# Mutating a nanobody against a DUF1127 protein

The target was a DUF1127 domain-containing protein from Rhodobacteraceae bacterium HTCC2150, and the sequence used may represent a single domain. The site was mostly helical, with a short loop, and mixed nonpolar side chains with acidic and basic ones.

Target sequence: MTYVNLTQTQNGFLANLMDTLSSTFAKIGQDLIKKRMYRITVKELSALSGSELADLGIHRAQIRSIAYEGAYGAE

Starting nanobody (VHH): EVQLVESGGGLVQTGDSLRLSCAASGSTEIHVLMAWFRQAPGKQRELVARVDIFGYTNYADFAKVRFTISRDTAKQTVYLQMSSLRPEDTAVYYCAVVAGGRLYWGQGTQVTVSS

Predicted structure:
């Protein structure tokens, strides 16, 4: 098998282009999901009682930092 | 209402490994946090580990080396892998979930580690 046809070369270029577009859309999607999940985490943990938070090892003042660290890591 | 079903408990020997599972059902709400607790006889219930929706974990000091928490969001299930078990790990292990602004508890599964 000695042929390398234009379709295979075109598919390699298109595959690279599709990979770039997919990773860009995936990054945008991940950022939106992280923001939504951050907001939901803050809301849901803030609704817990002080005793419930204490059981989880969470002080009320930590809720935002825990949600941020979860969503974005130790940046 | 979230319903939690724990499984995987039992009688094991010192040094054994055991994997606990907890399946959550009965709600379409996001489980922002899932956790394992334990309560040994005569002691207060204590956090073993928790994992948030992003997969970030937090462990009690006694669990950091020997235990691993993980979750499967698609199955709404949280796991606790316990290794190098010791008699002091003997307790009822409880699953807990934060959803809908509330903390839900399972019924507990007994883990007994004999010497």
């Amino acid at each position: 098998m000695t042929y390398v046809n234009l379709t295979q070369t075109q598919n390699g270029f298109l595959a690279n282009l599709m990979d770039t577009l997919s990773s860009t859309f995936a990054k945008i999607g991940q950022d939106l999901i992280k923001k939504r999940m951050y907001r939901i985490t803050v809301k849901e943990l803030s609704a817990l009682s002080g005793s419930e938070l204490a059981d989880l090892g969470i002080h009320r003042a930590q809720i935002r930092s825990i949600a941020y660290e979860g969503a974005y890591g130790a940046e | 209402e979230v319903q939690l079903v724990e499984s995987g408990g039992g009688l094991v020997q010192t040094g054994d490994s055991l994997r606990l599972s907890c399946a959550a059902s009965g709600s379409t709400e996001i489980h922002v946090l899932m956790a394992w607790f334990r309560q040994a006889p005569g002691k207060q219930r204590e956090l073993v580990a928790r994992v948030d929706i992003f997969g970030y974990t937090n462990y009690a000091d006694f669990a950091k080396v020997r235990f691993t928490i993980s979750r499967d969001t698609a199955k709404q299930t949280v796991y606790l892998q316990m290794s190098s078990l010791r008699p002091e790990d003997t307790a009822v292990y409880y699953c807990a979930v934060v959803a809908g602004g509330r903390l839900y508890w399972g019924q507990g599964t007994q883990v007994t580690v004999s010497s």

All structures and binding outcomes here were computed, and none was tested experimentally. Residues are numbered sequentially along each chain, without an antibody numbering scheme. Each design was compared with the parent sequence, the best one up to that point.

## R50N+R102Q

The binder's R50, in CDR2, hydrogen-bonded to the backbone of target L56 and lay against I58, while R102 in CDR3 only grazed L48. Predicted binding was greatly reduced. No reliable pose emerged. Asparagine may be too short to replace arginine's reach to the backbone, although the two mutations were not separated.

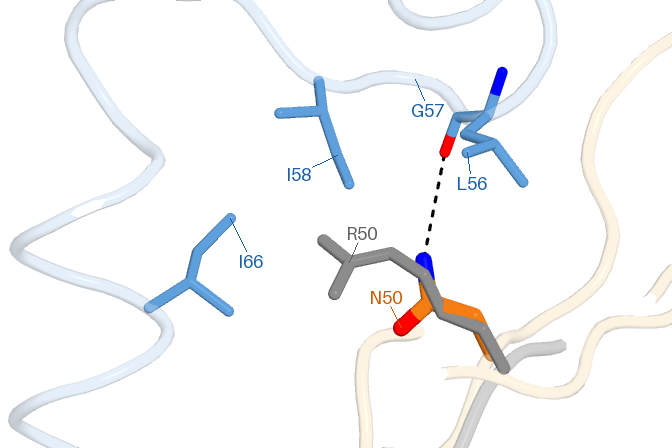
R50N beside target L56, G57, I58 and I66, with the old side chain in gray, the new one in orange and target residues in blue. In every panel, a dashed line is a polar contact in that particular model; the text follows the consensus of the predictions, so the two can differ.

## Y56F+L103S

Binder Y56 in CDR2 rested on target E69 and G70, and L103 in CDR3 on E52 and L56. Computed binding stayed about level. F56 extended to target G73 and A74, and S103 hydrogen-bonded to E52 but left L56. Binder W105 gained contact with D55 and L56, while R50 lost its backbone bond, so gains and losses may have cancelled.

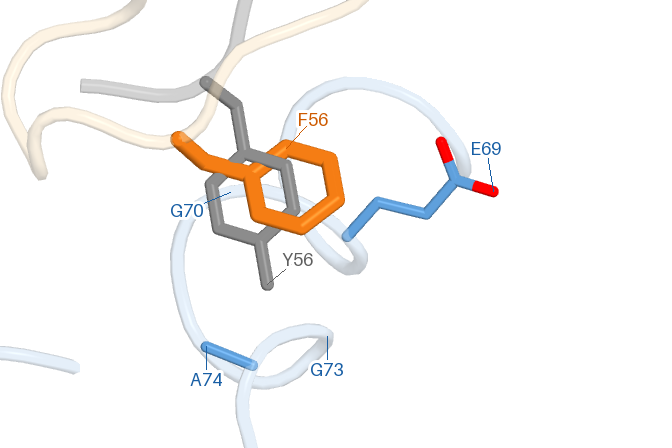
Y56F with target E69, G70, G73 and A74.

## V98L

V98 in the binder's CDR3 sat against target L45 and L48. Predicted binding was essentially unchanged, and the mutation was set aside. Leucine kept both neighbors and reached E44, so there seemed to be room for another carbon, with no evident benefit here.

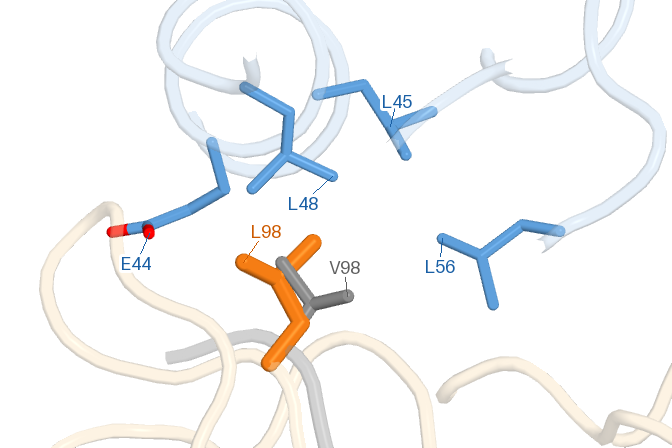
V98L with target E44, L45, L48 and L56.

## Y56V

The ring of binder Y56 lay over target E69 and G70. Valine was predicted to improve binding and entered the parent sequence. It made only glancing contact with those residues, so added packing could not explain the gain. Shedding a bulky ring may have let CDR2 settle more easily.

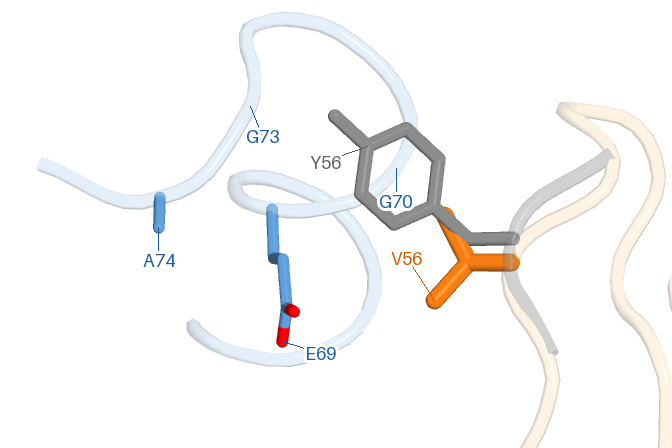
Y56V near target E69, G70, G73 and A74.

## G101R

G101 in CDR3 used its backbone to hydrogen-bond to target E44. The design performed about like its parent in silico and was not kept. Arginine preserved the bond and leaned on A47, but its positive charge came near target K43, possibly offsetting the added contact.

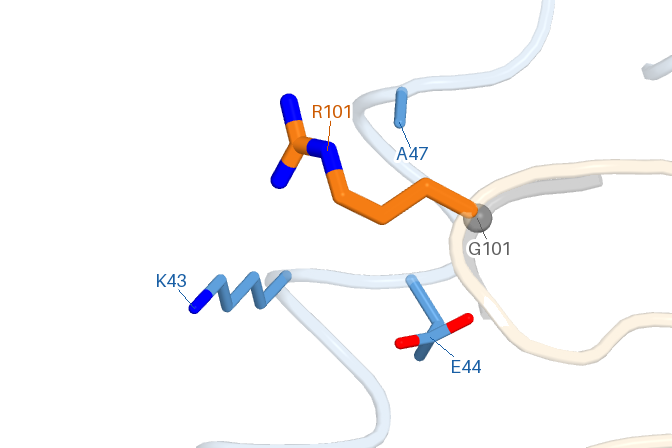
G101R with target K43, E44 and A47.

## T57A

Binder T57 in CDR2 had no persistent contact with the target. Computed binding hardly moved, and threonine stayed. Alanine made no lasting contact either, consistent with a position outside the interface, though binder L33 now met target L56.

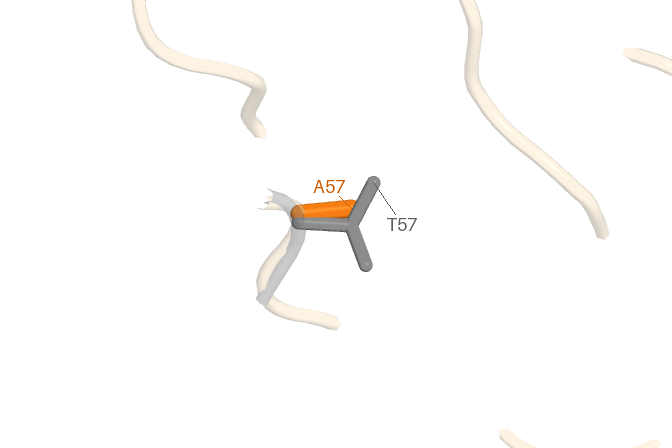
T57A, with no target residue close enough to be drawn.

## L33D+F54D

L33 in CDR1 brushed target L45, L56 and I58, and F54 in CDR2 covered M37, G70 and A71. The pair was predicted to impair binding severely. The complex could not be placed with confidence. Both mutations introduced a carboxylate beside largely nonpolar surface, where giving up water would probably be costly.

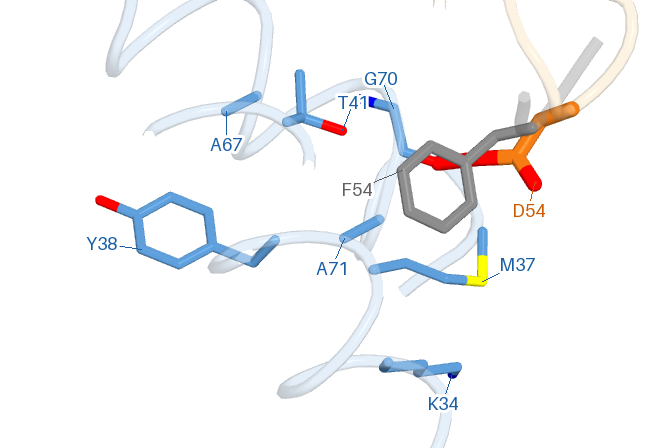
F54D among target residues including M37, T41, G70 and A71.

## I53V+V98L

I53 in CDR2 lightly touched target M37 and T41, and V98 contacted L48. Computed binding went up, and both mutations were carried forward. V53 settled against M37, L98 spanned E44, L45 and L48, and binder F54 gained T41, while V32 lost I40.

V98L alone had been neutral in an earlier parent. The gain may therefore have come from I53V or from the combination, perhaps through a closer fit along the helix.

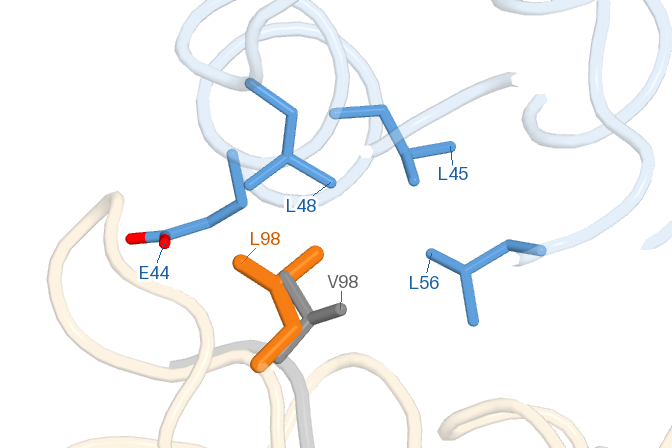
V98L with target E44, L45, L48 and L56.

## L33T+F54I

Binder L33 now lay against target L56, and F54 against M37, T41, G70 and A71. This design badly underperformed in silico. It yielded no dependable pose. Branched isoleucine may not reproduce the ring's flat surface, and threonine added a hydroxyl near a leucine; either could have contributed.

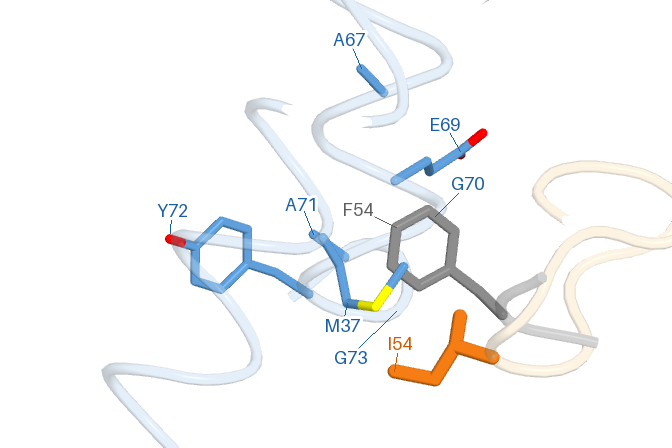
F54I near target residues including M37, A67, G70 and A71.

## F54H+G100Y

The binder's F54 bridged target M37 and T41 to G70 and A71, and the backbone of G100 in CDR3 bonded to E44. Predicted binding fell sharply. H54 hydrogen-bonded to the G70 backbone and stayed near A71 but lost M37 and T41, while Y100 merely retained the E44 bond. The new polar bond may have been a poor exchange for packing, though a cost from tyrosine could not be excluded.

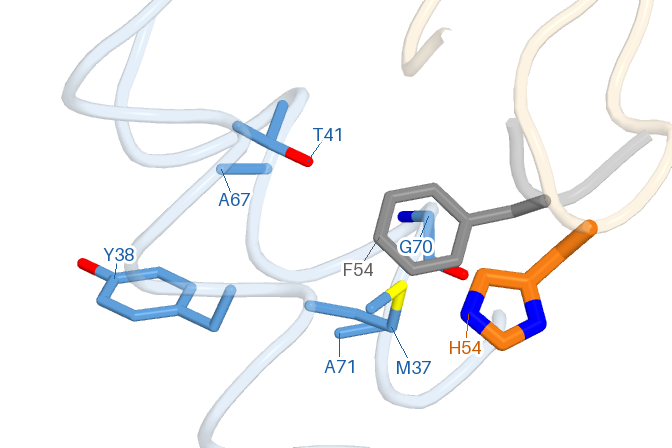
F54H with target M37, Y38, T41, A67, G70 and A71.

## V32I+L33F

In CDR1, V32 contacted target T41 and E44, and L33 contacted L56. Computed binding dropped steeply. I32 added I40, F33 shifted from L56 to L45, and binder R45 formed a salt bridge with D55, but F54 lost T41. The contacts did not clearly account for so large a drop; the extra bulk may have disturbed how the loops sat.

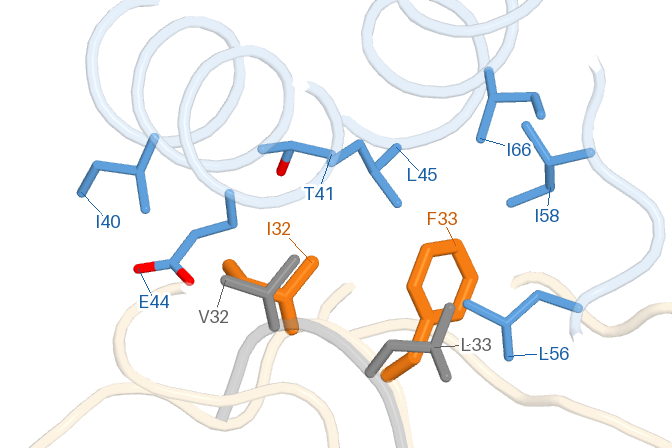
V32I+L33F with target I40, T41, E44, L45, L56, I58 and I66.

## F54Y+L98M

Binder F54 occupied the surface formed by target M37, T41, G70 and A71, while L98 met E44, L45 and L48. Predicted binding was much reduced. No trustworthy pose was available to inspect. Tyrosine's hydroxyl might have lacked room or a partner, or flexible methionine might have fitted less well than leucine.

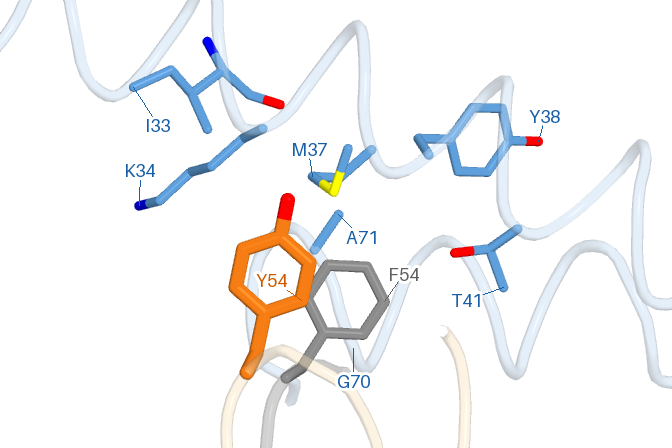
F54Y among target residues including K34, M37, T41, G70 and A71.

## L33V+G101R

Binder L33 rested on target L56, and G101 made its backbone bond to E44. The design outperformed the parent sequence in silico and replaced it. V33 only skimmed L45 and L56, while R101 kept the E44 bond and lay along K43 and A47.

G101R alone had made little difference earlier. A smaller, still nonpolar residue at 33 may have allowed better seating, but L33V was never tried by itself.

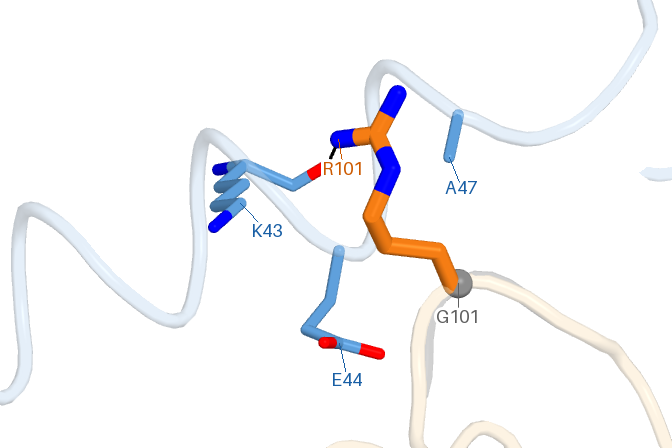
G101R with target K43, E44 and A47.

## F54Y+L98W

The binder's F54 still covered target M37, T41, G70 and A71, and L98 adjoined E44, L45 and L48. These mutations were predicted to impair binding heavily. The pose was too uncertain to interpret. Tryptophan may have overfilled the space at 98, although F54Y, shared with an earlier large drop, was equally suspect.

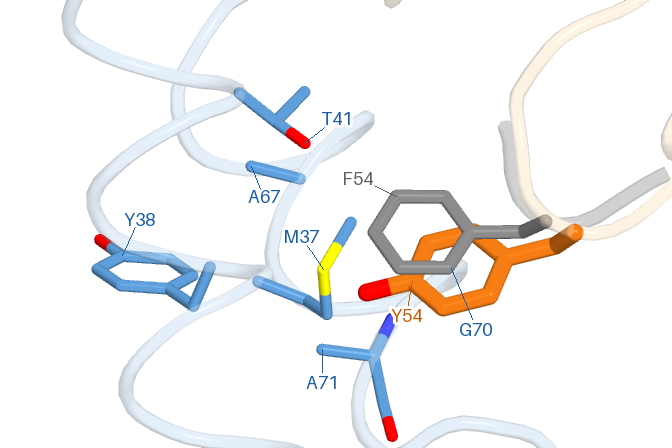
F54Y laid onto the earlier design's pose, with target M37, Y38, T41, A67, G70 and A71.

## V32I+L98F

Binder V32 and L98 both touched target E44, with V32 also on T41 and L98 on L45 and L48. Computed binding went far down. No convincing pose was found. Enlarging two side chains facing the same helix may have crowded it, even with F54 intact.

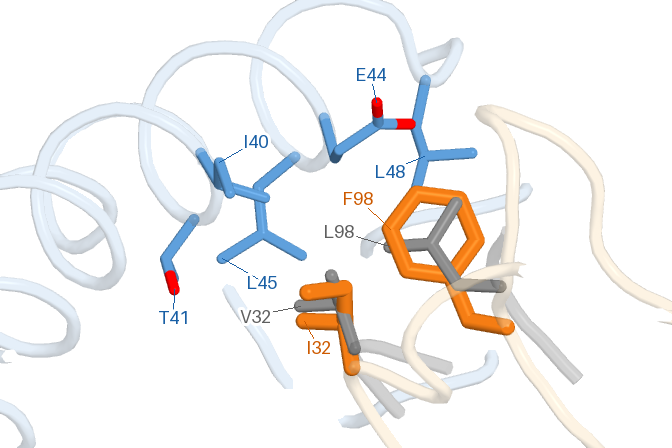
V32I+L98F with target I40, T41, E44, L45 and L48.

## G100R

Binder G100 hydrogen-bonded to target E44 through its backbone. Predicted binding remained about the same, and glycine was retained. Arginine kept that bond without forming a salt bridge, suggesting that the main chain supplied the useful contact.

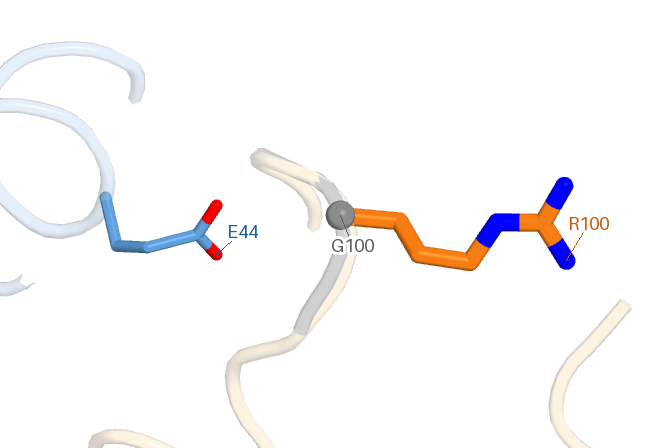
G100R with target E44.

## The resulting nanobody

The best design carried L33V+I53V+Y56V+V98L+G101R. It far outperformed the starting nanobody in silico, with a confidently predicted interface, although binder E29 sat near the like-charged target E44.

Final sequence: EVQLVESGGGLVQTGDSLRLSCAASGSTEIHVVMAWFRQAPGKQRELVARVDVFGVTNYADFAKVRFTISRDTAKQTVYLQMSSLRPEDTAVYYCAVLAGRRLYWGQGTQVTVSS

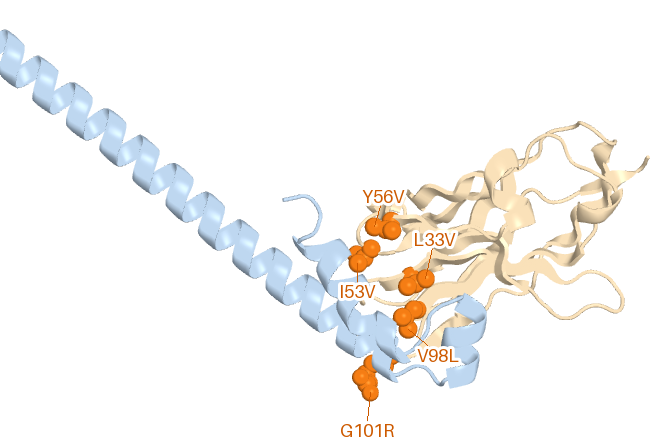
The whole final complex, with the target in pale blue, the binder in pale orange and side chains differing from the start as orange spheres.

## What this target wants from a binder

The predictions favored nonpolar side chains of moderate size along the target's helix: binder I30 and V53 on M37, V32 on T41 and E44, and L98 on E44, L45 and L48. Phenylalanine at 54 linked M37 and T41 to G70 and A71. Every design replacing it lost heavily in predicted binding, though each carried a second mutation.

Around target L56, the models retained framework F37 and L47, plus the long R50 side chain bonding to the backbone and covering I58. L103 lay against target E52. Target E44 was held by the binder's backbone at 100 and 101, where glycine and arginine were both tolerated.

Compact valines were favored at binder 33, 53 and 56, with only the effect at 56 isolated. The predictions argued against polar or aromatic residues at 33, isoleucine at 32, and methionine or aromatics at 98, all on the evidence of paired mutations. Overall, they favored preserving F54 and the backbone hydrogen bonds while avoiding extra bulk around them.